Q: This site mixes charges of both signs with greasy patches and small polar loops. A binder has to answer each charge with its opposite and still bury enough nonpolar surface. The target is a Uma2 family endonuclease from Oscillospiraceae, and the binder is a 73-residue minibinder made of helices.
Target sequence: MAAPISGSCERIEGERVCLDVPTTSHQLVLAELIRQLTNFLEGKPCRAIPAPFEVCLFEKNTVVQPDITVICDKSKLNERGCKGAPEMVVEIISPGSLRHDRLVKFNLYQRAGVRELWLVDLASSSIEVFLLKDGLLLLHEVYTSKDTAKVNSLEGCYIEVNKVFM
Starting binder: NDEDEEIIERVEKVIAALEKAVRAGDMSEEEIDRALAIADILRSILKRIKSPEDLVLYEDKLEPLIRKLERLL

The predicted pose of the binder on its target:
């Protein structure tokens, strides 16, 4: 029927991992985050790109499809996606993707040197922001729907979280 | 283990403290709204923890949320 928003499958160290079809709630959160990010980025060098969009993290055939990829180094972009670690990644977590996102992809992003990772939790209407420090993605802040969330990789960019989870 | 039980108990204790503070009328409407949003997240996490392996997925998230709620009280 409808293809998953994540492009249906990822490749992780040569193994195919196929993802569930995203829910309406997932897509509404994605759309609002992209709206706020792209509004801020108008006229600026960075790009925020929603899935489906391939990000090749390692030479060993690891290709993920983050829900949102923020890229400021345009030399990483080609017609097939992003080569190497983007500056920021957003993953929108549903119950079906919890372990994949929190264990598998988290570790891949950490190893690849992704500097900012957002885990958007649909079940609890919360956003966890992890920042890379000394090779480790460390939890920097947890935002609720009552907060305005700072995008650390984008100077002056703030997300109105209450609108994300409407 | 003892550390796992300790953090779950801390979550339960801070939520109970919030409920007591709200009943006592000690918090502004804005403080209550923010505290309840944090408490809702904590309750949601507790519901999802069915085993020690689940707790590992949330341990790093629980501590800062407990602290944020404590600061509002």
């Amino acid at each position: 029927m409808a293809a998953p928003i994540s492009g249906s499958c990822e490749r992780i160290e040569g193994e195919r991992v196929c993802l569930d079809v995203p829910t309406t709630s997932h897509q509404l959160v994605l759309a609002e985050l992209i709206r706020q990010l792209t509004n801020f980025l108008e006229g600026k060098p960075c790009r925020a790109i929603p899935a489906p969009f391939e990000v090749c993290l390692f030479e060993k055939n690891t290709v993920v499809q983050p829900d949102i990829t923020v890229i400021c180094d345009k030399s990483k972009l080609n017609e097939r996606g992003c080569k190497g670690a983007p500056e920021m990644v957003v993953e929108i977590i549903s119950p079906g993707s919890l372990r994949h996102d929190r264990l598998v992809k988290f570790n891949l992003y950490q190893r690849a040197g992704v500097r900012e990772l957002w885990l958007v939790d649909l079940a609890s209407s919360s956003i966890e922001v992890f920042l890379l420090k000394d090779g480790l993605l460390l939890l920097h802040e947890v935002y609720t729907s009552k907060d305005t969330a700072k995008v650390n990789s984008l100077e002056g960019c703030y997300i109105e979280v209450n609108k994300v989870f409407m | 283990n003892d550390e796992d039980e300790e953090i779950i108990e801390r979550v339960e204790k801070v939520i109970a403290a919030l409920e007591k503070a709200v009943r006592a009328g000690d918090m502004s409407e804005e403080e209550i709204d923010r505290a309840l949003a944090i408490a809702d997240i904590l309750r949601s996490i507790l519901k999802r923890i069915k085993s020690p392996e689940d707790l590992v997925l949330y341990e790093d998230k629980l501590e800062p949320l407990i602290r944020k709620l404590e600061r509002l009280l």
What does each side bring to the contact?

A: The target offers a helix with Arg99, Arg102 and Leu103, strands carrying the acids Asp121, Glu128 and Glu141 beside Leu139 and Val142, and loops with Ser124, Thr144, Lys146 and Asp147. The binder meets them with helices 2 and 3. In helix 2, Arg34 pairs with target Asp147, Ile41 lies on Ser124, Ser126 and Thr144, and Arg48 rests on Ala123. In helix 3, Leu57 and Tyr58 face the arginine helix, Lys61 reaches the acids, Pro64 and Leu65 cover Leu139 and Val142, and Lys68 pairs with Glu141. All of this, outcomes included, is computed by a model that predicts structures; no experiment has checked it.

Q: Trial 1 is L57Y, in binder helix 3. What does swapping a greasy side chain for a larger aromatic one with a hydroxyl do?

A: L57Y is predicted to be deleterious, so the start remains the running best. Leu57 packs against target Leu98, Arg99 and Leu103. With Tyr57 the model can't settle on how the binder sits, so there are no new contacts to read. Perhaps the bulkier ring doesn't fit the space leucine fills.

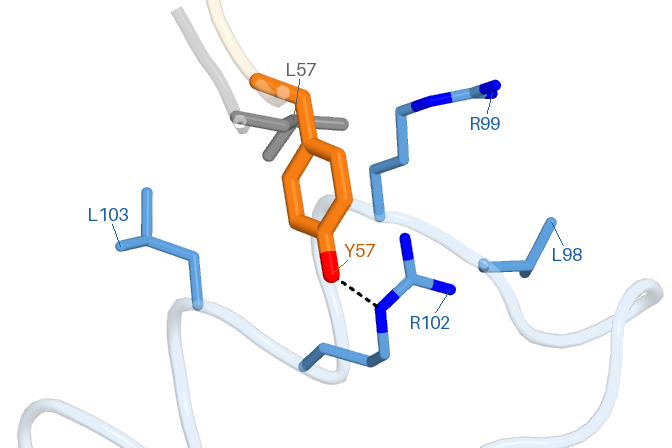
Close-up of L57Y with target Leu98, Arg99, Arg102 and Leu103; the old side chain is gray, the new one orange and the target's residues blue. Throughout, dashed lines are the polar contacts of just the one model drawn; the discussion ignores those that don't recur across predictions.

Q: Trial 2 is K61L, one turn further along helix 3. A positive charge gives way to a nonpolar side chain. How does it fare?

A: This one is predicted to be strongly harmful, and the running best stands. Lys61 forms salt bridges with target Asp121 and Glu128 and a hydrogen bond with Ser126, though it also sits near the like charge of Arg102. The variant has no reliable placement. The likely reason is that leucine cannot pair with the two acids.

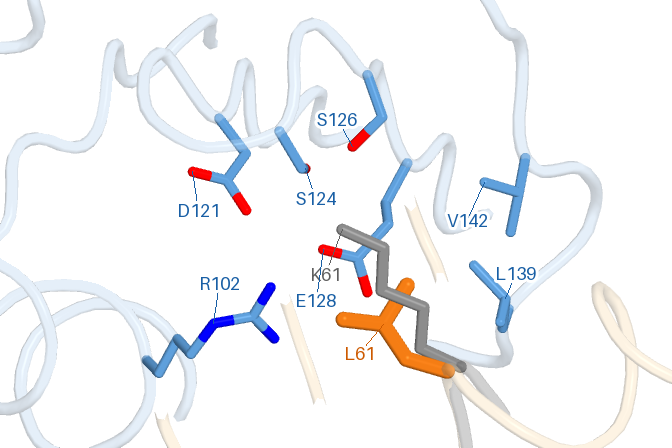
Close-up of K61L, laid onto the earlier design's pose, with target Arg102, Asp121, Ser124, Ser126, Glu128, Leu139 and Val142.

Q: Trial 3 is L65I, also in helix 3. The two side chains are isomers, equally greasy but branched differently. Does that matter?

A: It is predicted to be highly deleterious, and the running best is unchanged. Leu65 packs on target Val142, while the isoleucine version gives no dependable pose. Since size and polarity hardly change, the inference is that side-chain shape matters here.

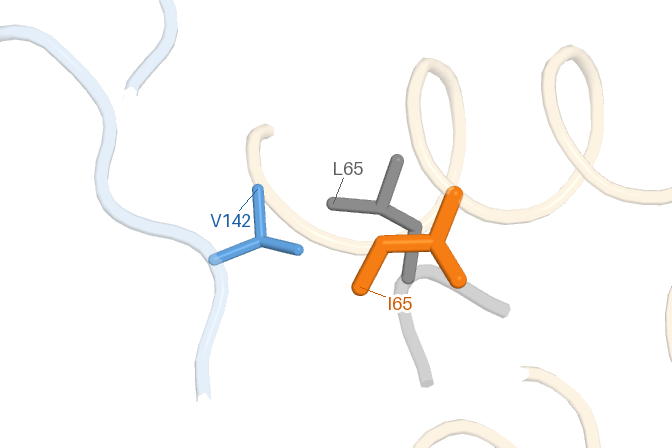
Close-up of L65I with target Val142.

Q: Trial 4 is D60Q in helix 3, which trades a negative charge for a longer, neutral polar side chain. What is the outcome?

A: D60Q is predicted to be beneficial, and it enters the running best. Asp60 only grazes target Leu139; Gln60 grazes Leu139 and Phe130. Elsewhere, binder Ala37 loses its packing on Thr144. A neutral side chain may sit more easily than a charged one beside these nonpolar residues, but such light contacts explain the gain only in part.

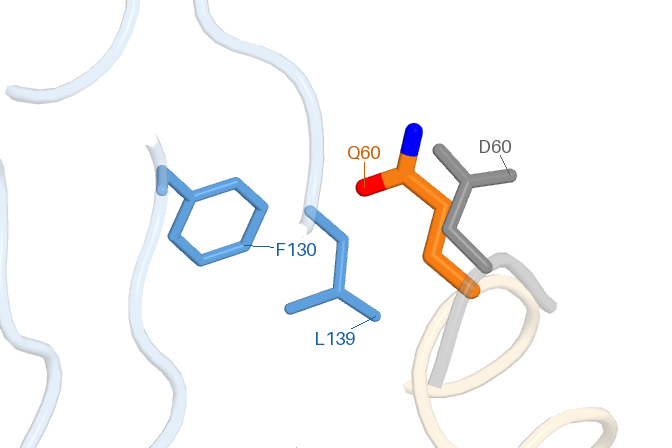
Close-up of D60Q with target Phe130 and Leu139.

Q: Trial 5 repeats L65I, now with Gln60 in place. Is the answer different on this background?

A: No, the replacement is again predicted to be severely harmful, and the running best is kept. Leu65 still packs on target Val142, and the variant again lacks a trustworthy pose. The same inference about shape holds on both backgrounds.

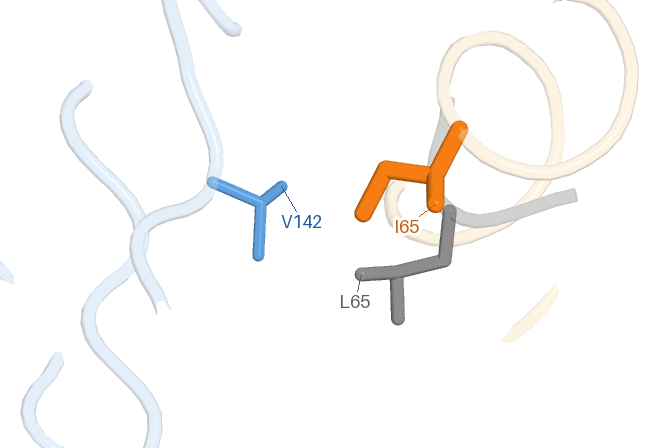
Close-up of L65I, laid onto the earlier design's pose, with target Val142.

Q: Trial 6 is Y58M in helix 3, replacing an aromatic side chain with a flexible, nonpolar one. Can methionine stand in?

A: Predicted to be very deleterious, Y58M is not carried forward. Tyr58 packs on target Leu98, and the methionine variant cannot be positioned with any certainty. Methionine is nonpolar too, so the loss may come from the missing ring or hydroxyl; the contacts don't say which.

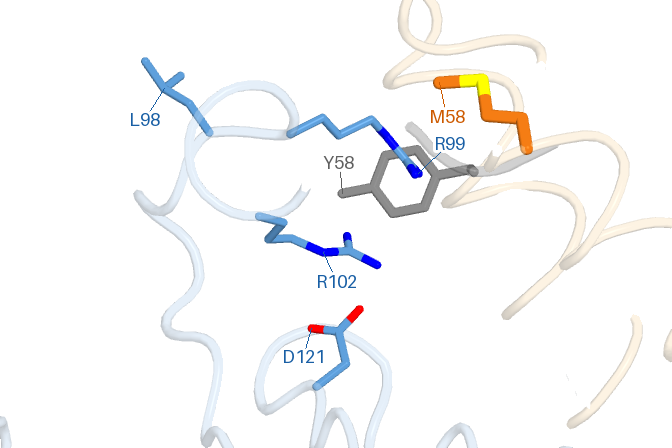
Close-up of Y58M with target Leu98, Arg99, Arg102 and Asp121.

Q: Trial 7 makes two replacements in helix 3 together, L57Y and P64I. Tyrosine returns at 57, this time with isoleucine for proline one face-turn or so along. What happens?

A: The pair is predicted to be strongly beneficial, and both join the running best. Leu57 packs on target Leu98, Arg99, Arg102 and Leu103, and its backbone hydrogen-bonds to Arg102. Tyr57 keeps all of that packing except Leu98, and its side chain now hydrogen-bonds to Arg102. Position 64 covers Leu139 and Val142 before and after. Ala37 regains Thr144, while Arg34 loses a hydrogen bond to the backbone of Lys146, Arg48 its packing on Ala123, and Tyr58 its packing on Leu98. Tyrosine plausibly suits an arginine by offering both a ring and a polar group. Yet L57Y alone was deleterious on the start, before D60Q, and P64I has no trial of its own, so the credit can't be divided.

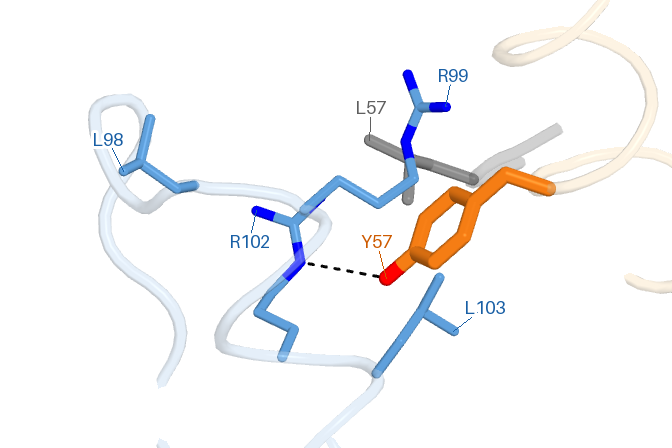
Close-up of L57Y from the paired trial, with target Leu98, Arg99, Arg102 and Leu103.

Q: Trial 8 is D33E in helix 2. The charge stays and the side chain grows by one carbon. Does the extra reach count?

A: It is predicted to be neutral, so the running best stays put. Both Asp33 and Glu33 make only slight contact with target Lys146, although Arg34 regains its hydrogen bond to that residue's backbone. Keeping the same charge at the edge of the contact probably changes little.

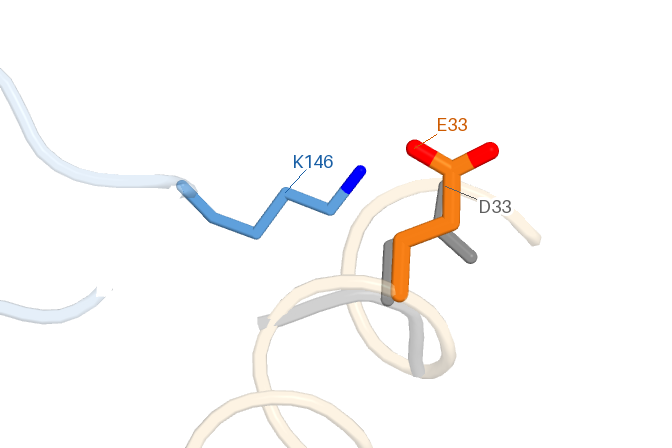
Close-up of D33E with target Lys146.

Q: Trial 9 is I41A in helix 2, cutting a bulky greasy side chain down to a methyl group. What does the interface make of it?

A: I41A is predicted to be helpful, and it is carried forward. Ile41 packs on target Ser124, Ser126 and Thr144, whereas Ala41 just skims Ser124 and Thr144. Ala37 loses Thr144 once more, but the side chains of Ser44 and Lys68 gain hydrogen bonds to the backbones of Ala123 and Val142. A large nonpolar group probably gains little against such polar neighbors, and a smaller one may let the surrounding contacts improve.

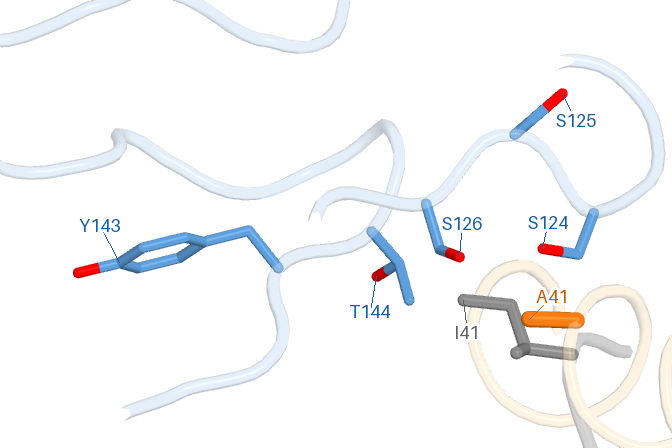
Close-up of I41A with target Ser124, Ser125, Ser126, Tyr143 and Thr144.

Q: Trial 10 brings back D33E, now that Ala41 is in the design. Does it count for more here?

A: It is predicted to be harmless but no improvement, and the running best is retained. Either acid merely brushes target Lys146, which fits the earlier reading of this position.

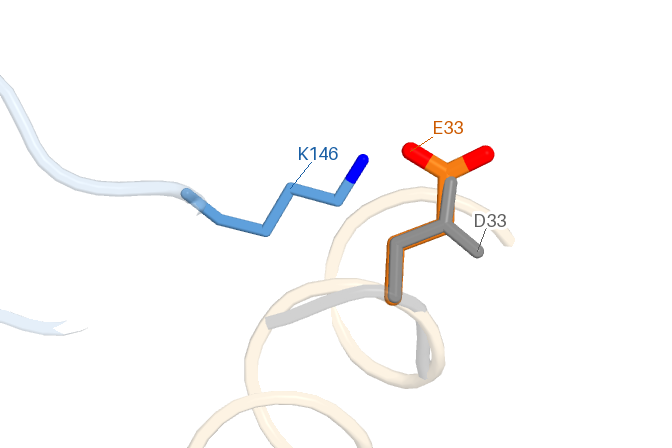
Close-up of D33E with target Lys146.

Q: Trial 11 is A17R in helix 1, a small side chain exchanged for a long, positive one. Does the new charge find a partner?

A: A17R is predicted to be neutral and is not adopted. Neither Ala17 nor Arg17 has a lasting contact with the target, so position 17 appears to lie outside the interface.

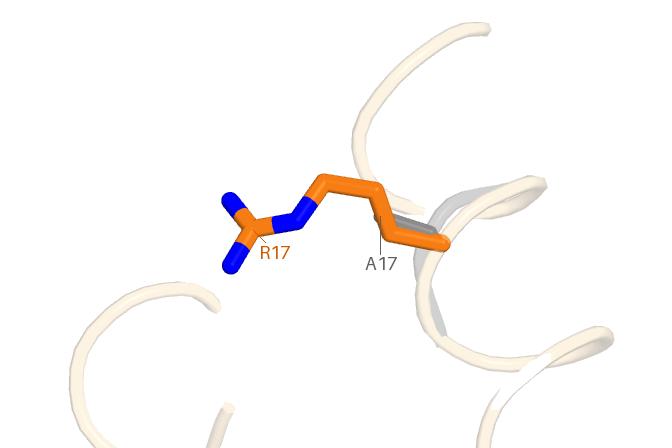
Close-up of A17R, with no target residue close enough to be drawn.

Q: Trial 12 pairs D33E with S44A, both in helix 2. The second removes a hydroxyl. What do they do together?

A: Together they are predicted to be neutral, and the running best holds. Glu33 touches target Lys146 as lightly as Asp33 does. Ser44 packs on Ser124 and hydrogen-bonds to the backbone of Ala123; Ala44 keeps only the packing. D33E alone was neutral on this same background, so that hydrogen bond seems to be worth little.

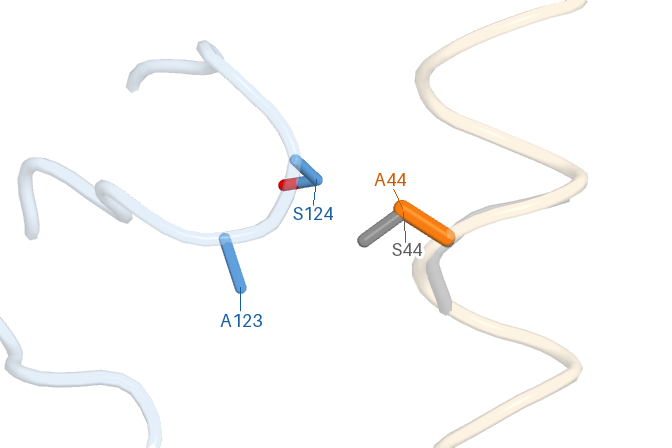
Close-up of S44A with target Ala123 and Ser124.

Q: Trial 13 is Y58L in helix 3, testing a branched nonpolar side chain where tyrosine sits. How does it do?

A: Y58L is predicted to be deleterious, and Tyr58 stays in the running best. In this design Tyr58 hydrogen-bonds to target Arg102; Leu58 has no stable contact. Tyr57 loses its own hydrogen bond to Arg102 as well, though binder Glu53 gains a salt bridge with Arg99. Leucine's lack of a polar group to offer the arginine is a likely cause.

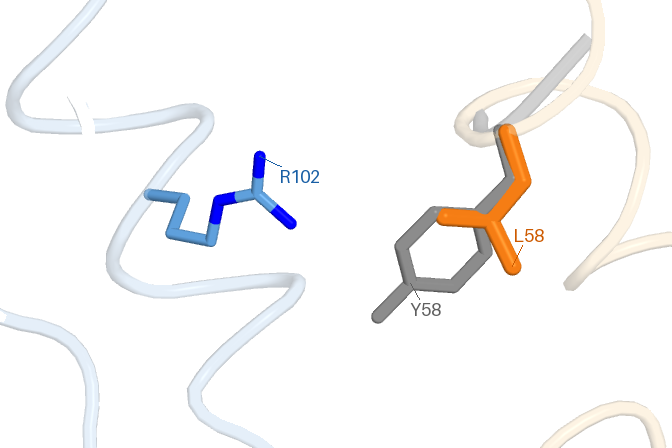
Close-up of Y58L with target Arg102.

Q: Trial 14 is R48K in helix 2, one positive side chain for another. Is the charge enough?

A: Apparently not: R48K is predicted to be greatly harmful, and the running best is unaltered. Arg48 pairs with target Asp121 and packs on Ala123. Lys48 keeps the salt bridge but loses the packing, and Lys61 loses its salt bridge with Glu128. Those losses agree with the direction of the result, but hardly explain its size.

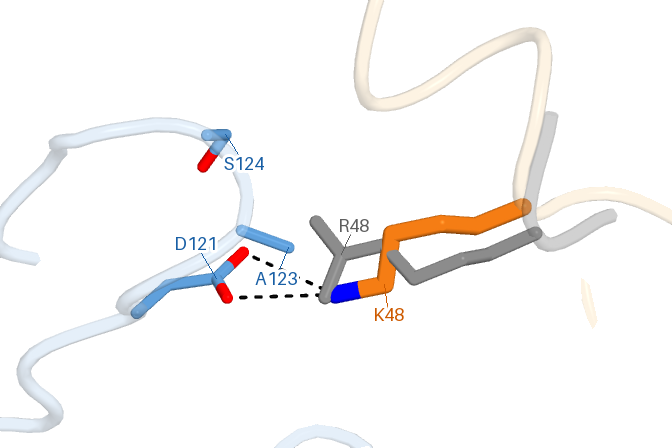
Close-up of R48K with target Asp121, Ala123 and Ser124.

Q: Trial 15 combines R34K and R48N in helix 2. One keeps its positive charge and the other gives it up. What comes of that?

A: The combination is predicted to be neutral, leaving the running best as it was. Arg34 makes slight contact with target Lys146 and Asp147, and Lys34 touches only Lys146. Asn48 gives up the salt bridge with Asp121 and barely meets Ala123. The contacts don't explain why this is tolerated when R48K is not, and R34K may be masking a cost at 48.

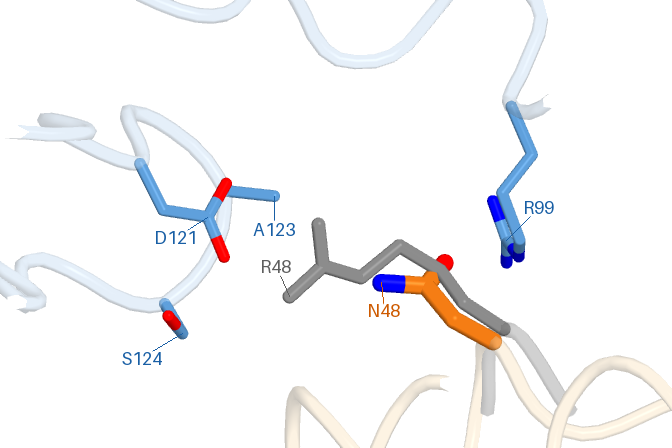
Close-up of R48N with target Arg99, Asp121, Ala123 and Ser124.

Q: Trial 16 is Y57H in helix 3, a smaller aromatic ring in place of tyrosine. Does a ring alone suffice?

A: Y57H is predicted to be severely deleterious, and Tyr57 is kept. Tyr57 packs on target Arg99, Arg102 and Leu103 and hydrogen-bonds to Arg102. His57 only grazes the two arginines, and Lys61 loses its salt bridge with Glu128. The smaller ring probably covers too little of this surface.

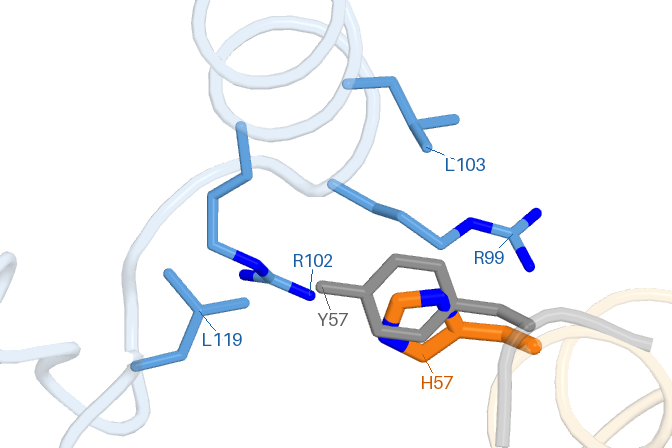
Close-up of Y57H with target Arg99, Arg102, Leu103 and Leu119.

Q: Which design is the overall best, then?

A: It is the start plus D60Q, L57Y, P64I and I41A, and it is predicted to be far better than the start, with a confidently modelled interface.
Final binder: NDEDEEIIERVEKVIAALEKAVRAGDMSEEEIDRALAIADALRSILKRIKSPEDLVYYEQKLEILIRKLERLL

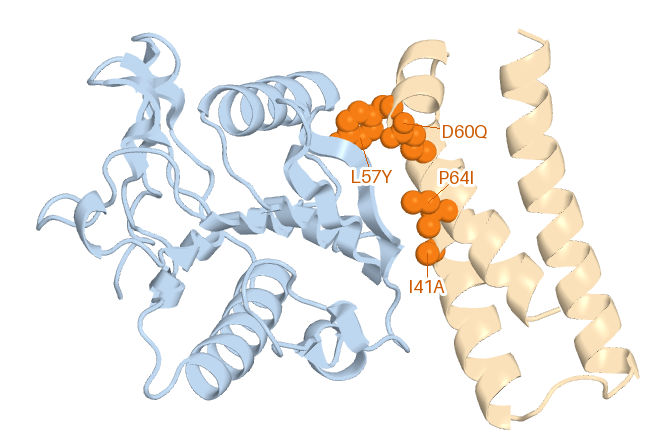
The whole final complex, with the target pale blue, the binder pale orange and the side chains that differ from the start as orange spheres.

Q: What does this target want from a binder?

A: The predictions favor a helix 3 that carries most of the interface. Facing target Arg99 and Arg102, they favor tyrosine at 57 and 58. Histidine at 57 fails in the later design, as do methionine and leucine at 58 on the backgrounds tried. Tyrosine at 57 did not help the start by itself, so its benefit may depend on Ile64, Gln60 or both.

At 61 they favor a lysine between Asp121 and Glu128, and a nonpolar replacement there is costly. Over Leu139 and Val142 they favor nonpolar side chains: leucine rather than isoleucine at 65, and isoleucine at 64, though that was tested only alongside L57Y. Lys68, which pairs with Glu141 and Asp147, and Asp54, which pairs with Arg99, look well matched in charge but were never varied.

In helix 2, a small side chain at 41 is preferred beside Ser124 and Thr144, and serine or alanine will do at 44. Arginine is the safer choice at 48: lysine is predicted to be harmful, and asparagine was tolerated only together with R34K. Neutral glutamine beats aspartate at 60, while 17 and 33 matter little in the changes tried. What to avoid, then, is losing the positive charge at 61, reshaping the side chain at 65, or giving up the tyrosines that meet the arginines.